Side-chain changes in an antibody Fv against a DUF7668 protein

The target was the DUF7668 domain-containing protein from Burkholderia glumae.

Target sequence: MTNADIKSAVSEIVSLLAREDFDALDRRGTLAAGSKESLKNFVADYLRGARRLSMPPPSTYDELDVYETPEPQRRRVDFDLWVDGERSDLTAQIYVEEAPSGTVSALLYDIRVL

Starting Fv, numbered sequentially along each chain: VH: QVQLVQSGAEVKKPGASVKVSCKASGYTFTYDAINWMRQAPGQGLEWMGWIFPYLDLTTYADKFQGRVTFTLDTSISTAYMELSRLRSDDTAVYYCARSSEEVSFGAGAYWGQGTLVTVSS VL: DVVMTQSPLSLPVTLGQPASISCRSSQSLSIFRRINLLHWYLQKPGQSPQLLIYLASKRASGVPDRFSGSGSGTDFTLKISRVEAEDVGVYYCMQTLSRPFTFGQGTKLEIK

Structure prediction before any mutation:
């Protein structure tokens, strides 16, 4: 699994999060099953209506926090989301899985404050 | 409305290069991957690769590695595909396609009109 | 490379009747055990391909609900509940699991 593959897969999820478009994340099949409303509500509570998620600088993807999982083809990426142009403690937990073919896909598992 | 407008048809000799442009109009350009496909006359579709401007990432199908180059001019919302050392079996219609919010980078949602490249001696 | 095999390759259909197109992949297209990286396109005569179905079963924006996709793993089906004249063209399935991304051979739908 190359670094470029991880970056592109993670950026697909983060770009939709930056738009706060949970419906699109769900339609793409990139949310953990049944998690749309809980994730949406958690983010809304964090932002408190006055703040907005925003696109991270591209350089953010050069320093991804990648963790191993019990499954050797799967990694966890913890990605700090950006709010009003600044890095926040609102963190997306994203699983990245490599298929036997080498193709890398991402799944948004959870969002929490770290 | 997203639109992709490609450059006009080209006739080339074997050994030459061709550069096809793909101009995007409508909404935000930088967050979508641009895929390139081709279709030989009477044949099916073939994926050539994609370029992703936001992270400056480019991927080529192995078959074209070393002969194809994808570039971008974000100031005019235009992607380019250049194919070198042309052979007669490179005769095809070349398409650019953009993903959308709902599909992955490899699943083009919006396609250009196509550019016929004919390679003949 | 993942080989995508469509059947039938030629599909004459009477207006108003259903149509069904099969796509089989040489490898499973599933990720996360529930997401299938399989898409369907229609190329109408003289036009560029247009996306119909993404992720096996989800209709693209503006696609009529007479189009439906189903299947998982290696076996996928596109169905048209009632064929209309505007549905004429070549249908392609495409996988985006493995590089190079590959298309089926195409199924030409014609009104008879």

Binding was never measured; all structures and outcomes here were computational predictions.

1. Light-chain S98R, in CDR-L3, scored far below the starting design, which remained the current lead. The serine had rested against target S101, and its backbone had hydrogen-bonded to target T103. The new complex could not be modelled reliably, so an ill-placed positive charge was only a possible explanation.

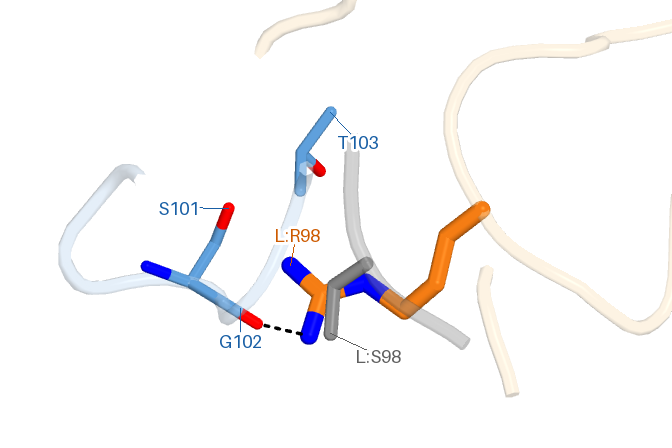
Light-chain S98R with target S101, G102 and T103, showing the old side chain in gray, the new in orange and the target residues in blue. The close-ups each come from a single predicted structure, whose polar contacts are dashed; the description keeps to bonds found in a majority of the models.

2. With heavy-chain D32Y, in CDR-H1, predicted affinity rose sharply, and the change was carried forward. The aspartate had made no consistent contact, whereas the tyrosine hydrogen-bonded to target R19, probably thanks to its longer reach. The gain came despite looser packing between heavy-chain F52 and target S11.

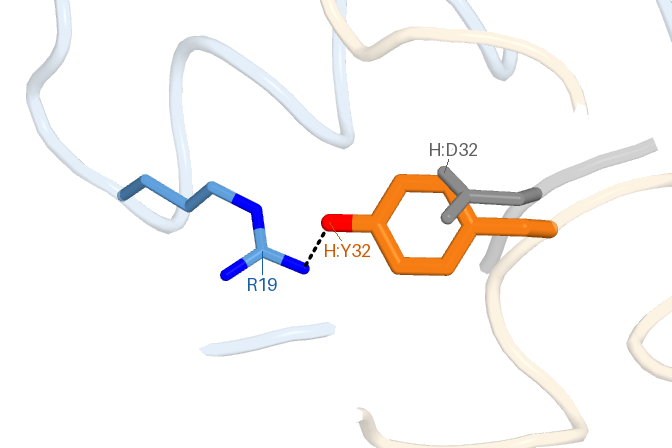
Heavy-chain D32Y with target R19.

3. Heavy-chain Y31R with light-chain I31L and F32I gave a far poorer predicted binder than the current lead. Heavy-chain Y31 had contacted target M55, while the two CDR-L1 residues had covered target strand residues E97, S105, A106 and L107. Removing two aromatic rings may have cost packing, but no dependable structure emerged to show it.

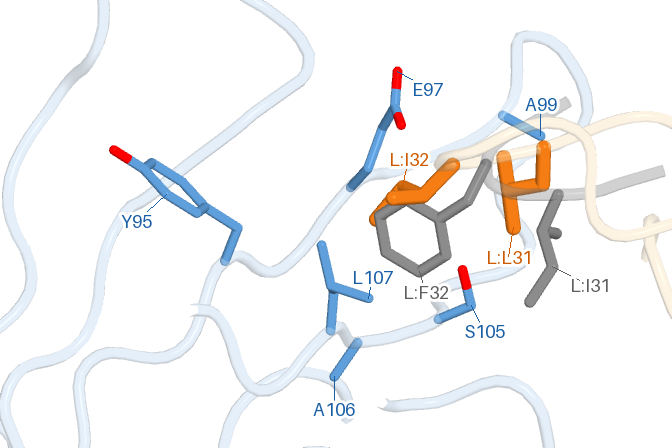
Light-chain F32I and I31L with target Y95, E97, A99 and S105 to L107.

4. Heavy-chain Y54L and S104Y with light-chain Q27T were computed to be strongly unfavorable. In CDR-H2, Y54 had lain against target M55, P58 and Y61 and hydrogen-bonded to the backbone of P56; the other two residues had only grazed the target. Leucine lacks both ring and hydroxyl, making Y54L a plausible cause, though the change was not isolated and the new binding mode was uncertain.

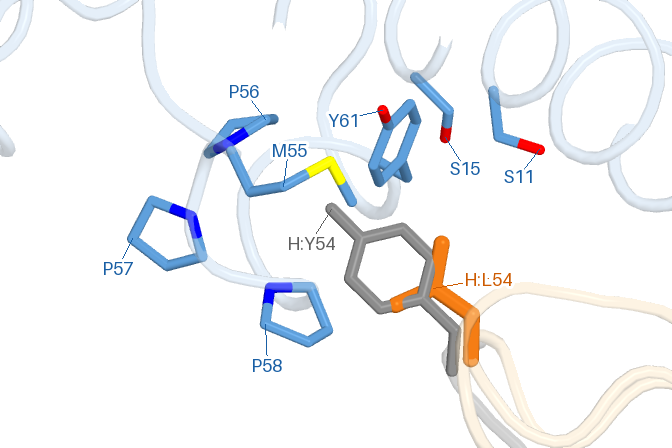
Heavy-chain Y54L with target M55, P56, P58 and Y61.

5. Light-chain F32A alone made predicted affinity fall steeply. The phenylalanine had spanned target E97, S105, A106 and L107, with a backbone hydrogen bond to E97, whereas alanine merely brushed target G29. Light-chain R34 also lost its bond to the backbone of target L31, and light-chain L97 its packing against target A99. The ring therefore seemed both to cover the strands and to steady nearby contacts.

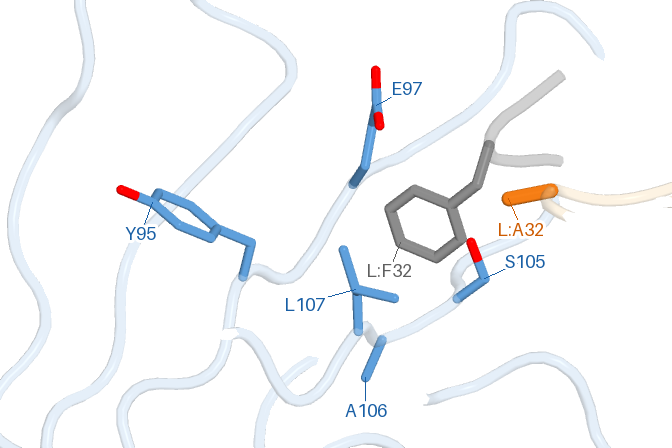
Light-chain F32A with target Y95, E97 and S105 to L107.

6. Light-chain I35V, in CDR-L1, scored about level with the current lead and was not kept. Valine, also branched but one carbon smaller, preserved the contact with target G29. Light-chain I31 lost its packing against target S105, and light-chain F32 its backbone bond to target E97, suggesting that neither interaction was essential.

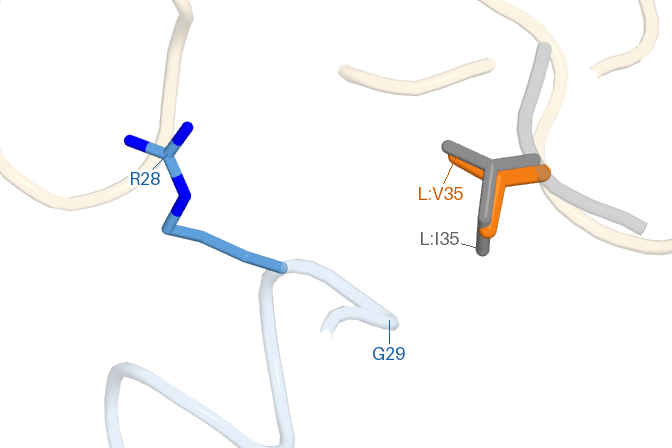
Light-chain I35V with target R28 and G29.

7. The design with heavy-chain Y32F and L55W and light-chain L55I was far inferior by the score. Previously, heavy-chain Y32 had bonded to target R19, heavy-chain L55 had nestled among target K7, P58 and Y61, and light-chain L55 had touched target R28. The missing hydroxyl or tryptophan's bulk could have been responsible, but the modelled complex was too uncertain to tell.

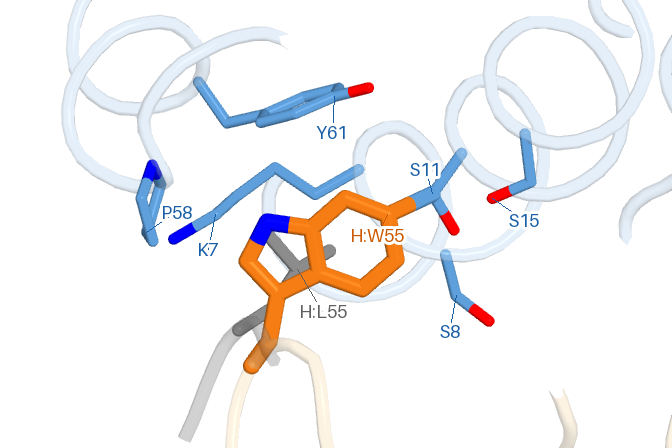
Heavy-chain L55W with target K7, S11, P58 and Y61.

8. Heavy-chain Y54N and V103G with light-chain R34P scored far below the current lead. These changes removed the ring beside target M55, P58 and Y61, a valine that skimmed target R28, and an arginine bonded to the backbone of target G29 and L31. Glycine and proline may also have altered the loop shapes, although no reliable placement was obtained.

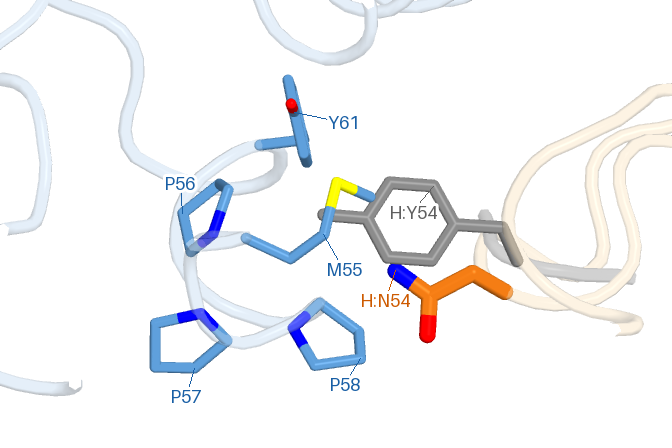
Heavy-chain Y54N with target M55 to P58 and Y61.

9. Light-chain S98Y left predicted affinity essentially unchanged, and serine was retained. Hydrogen bonds to target S101 and T103 gave way to packing against A99, P100 and G102, while light-chain T96 and L97 gained backbone bonds to target T103. The exchange apparently balanced out, suggesting that size alone had not been arginine's problem here.

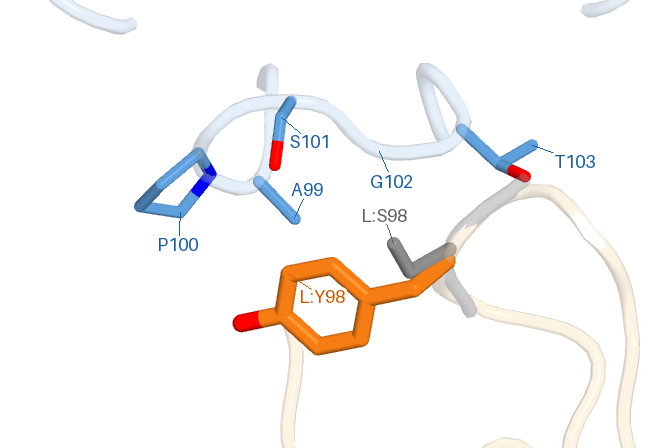
Light-chain S98Y with target A99 to T103.

10. Heavy-chain Y32A and E102W with light-chain L55D were computed to be highly unfavorable. The replaced side chains had supplied, respectively, a hydrogen bond to target R19, a salt bridge to R27 and packing against R28. The new arrangement was unresolved, but disturbing the partners of these target arginines together was a likely cause.

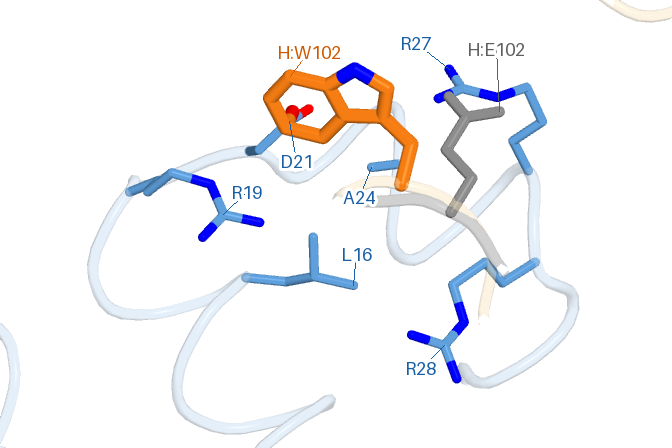
Heavy-chain E102W with target R19, A24, R27 and R28.

11. Predicted affinity fell sharply with heavy-chain Y31V and Y54K plus light-chain S98V. Both tyrosines had leaned on target M55, and the serine had bonded to target S101 and T103. Lysine probably suited the largely nonpolar patch around target M55 and P58 poorly, but the changes were not separated and the predicted orientation was doubtful.

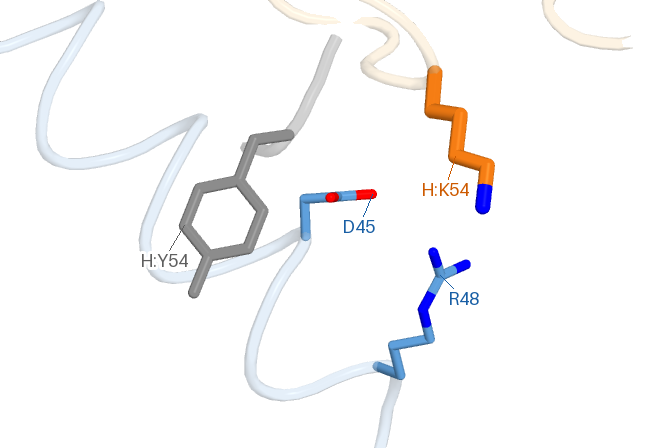
Heavy-chain Y54K with target D45 and R48, the previous binder superimposed on the new pose.

12. Heavy-chain Y54W and L55D with light-chain T96Q produced a much poorer predicted binder. The heavy-chain pair had shared target P58 and Y61, while light-chain T96 had scarcely reached target T103. A larger ring and a charge may have disrupted that shared packing, though the model offered no trustworthy new contacts.

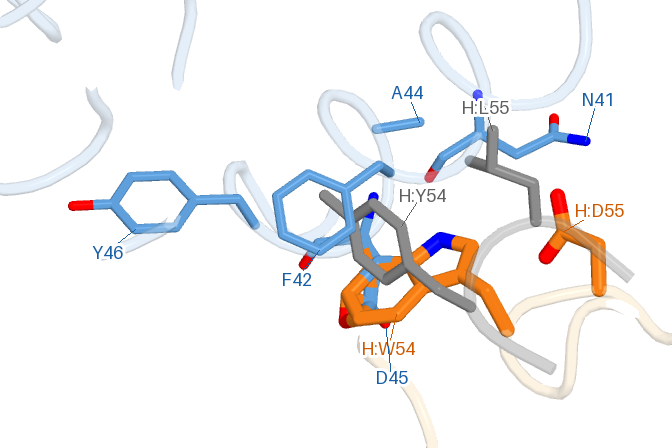
Heavy-chain Y54W and L55D with target N41, F42 and A44 to Y46, the previous binder superimposed on the new pose.

13. Light-chain L97Y, in CDR-L3, scored above the current lead and replaced it. Like leucine, tyrosine sat against target A99 and kept a backbone bond to target T103, although the one to S101 disappeared. These contacts did not explain the gain.

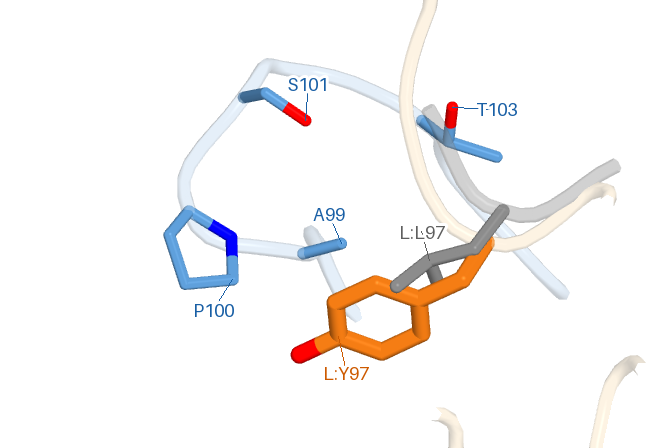
Light-chain L97Y with target A99, P100, S101 and T103.

14. Heavy-chain W50Y, L55M and F105L were together far inferior by the score. Position 50 still only grazed target S8, the methionine traded target P58 for S11, and position 105 kept target E12 but lost S8. Heavy-chain E102 also lost its salt bridge to target R27. These losses presumably outweighed new contacts made by heavy-chain Y31, Y54 and L57.

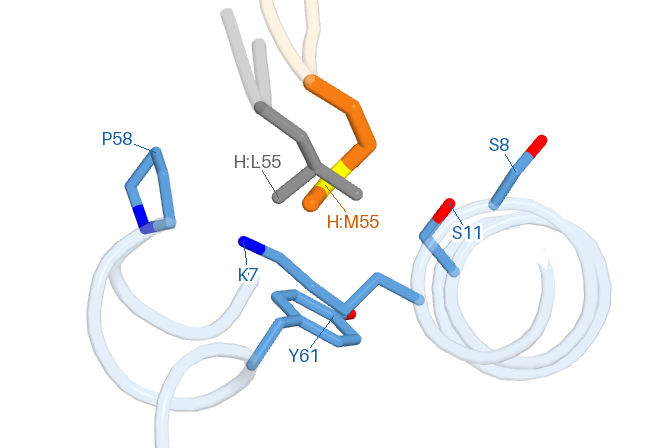
Heavy-chain L55M with target K7, S8, S11, P58 and Y61.

15. Heavy-chain Y31W and F52Y with light-chain I31M gave a better predicted binder, which became the current lead. The broader tryptophan reached target R19 as well as M55, the tyrosine turned a glancing contact with target S11 into packing and a hydrogen bond, and the methionine touched target A99 alongside S105. Heavy-chain L57 also gained contact with target S8. Any of the changes could have contributed, since none was tested alone.

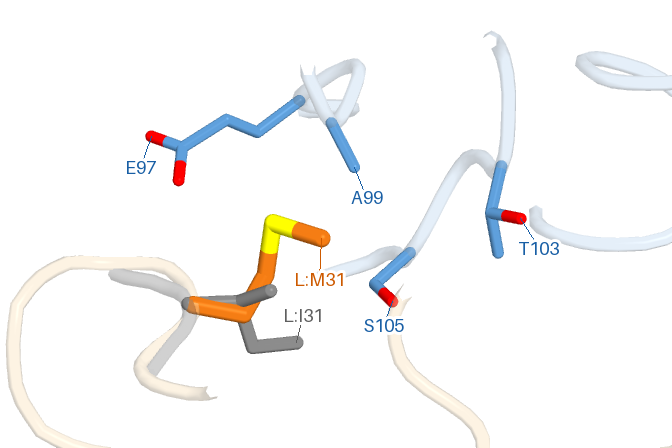
Light-chain I31M with target E97, A99, T103 and S105.

Design 15 was the best overall and scored far above the start. It carried heavy-chain Y31W, D32Y and F52Y with light-chain I31M and L97Y.

Final sequence: VH: QVQLVQSGAEVKKPGASVKVSCKASGYTFTWYAINWMRQAPGQGLEWMGWIYPYLDLTTYADKFQGRVTFTLDTSISTAYMELSRLRSDDTAVYYCARSSEEVSFGAGAYWGQGTLVTVSS VL: DVVMTQSPLSLPVTLGQPASISCRSSQSLSMFRRINLLHWYLQKPGQSPQLLIYLASKRASGVPDRFSGSGSGTDFTLKISRVEAEDVGVYYCMQTYSRPFTFGQGTKLEIK

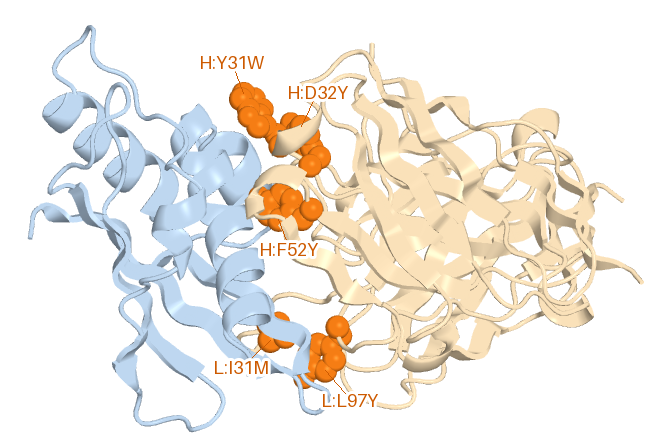
The whole final complex, with the target in pale blue, the binder in pale orange and side chains that differ from the start as orange spheres.

Against this target, the predictions favored aromatic and nonpolar packing supported by polar contacts. The clearest case was light-chain F32, whose ring covered the target strands around Y95 and L107. On the heavy chain, the preferred designs kept Y54 and L55 against target P58 and Y61, F105 against target S8 and E12, and acidic E102 beside target R27, although these positions were changed only in combinations.

Tyrosine was favored at heavy-chain 32, though its bond to target R19 was not evident in the final model, and at light-chain 97. Heavy-chain W31 and Y52 with light-chain M31 were favored as a group. Valine at light-chain 35 and tyrosine at light-chain 98 were tolerated. The predictions argued against removing the ring of light-chain F32, against arginine at light-chain 98 and, less directly, against altering the size or charge of heavy-chain Y54 and L55.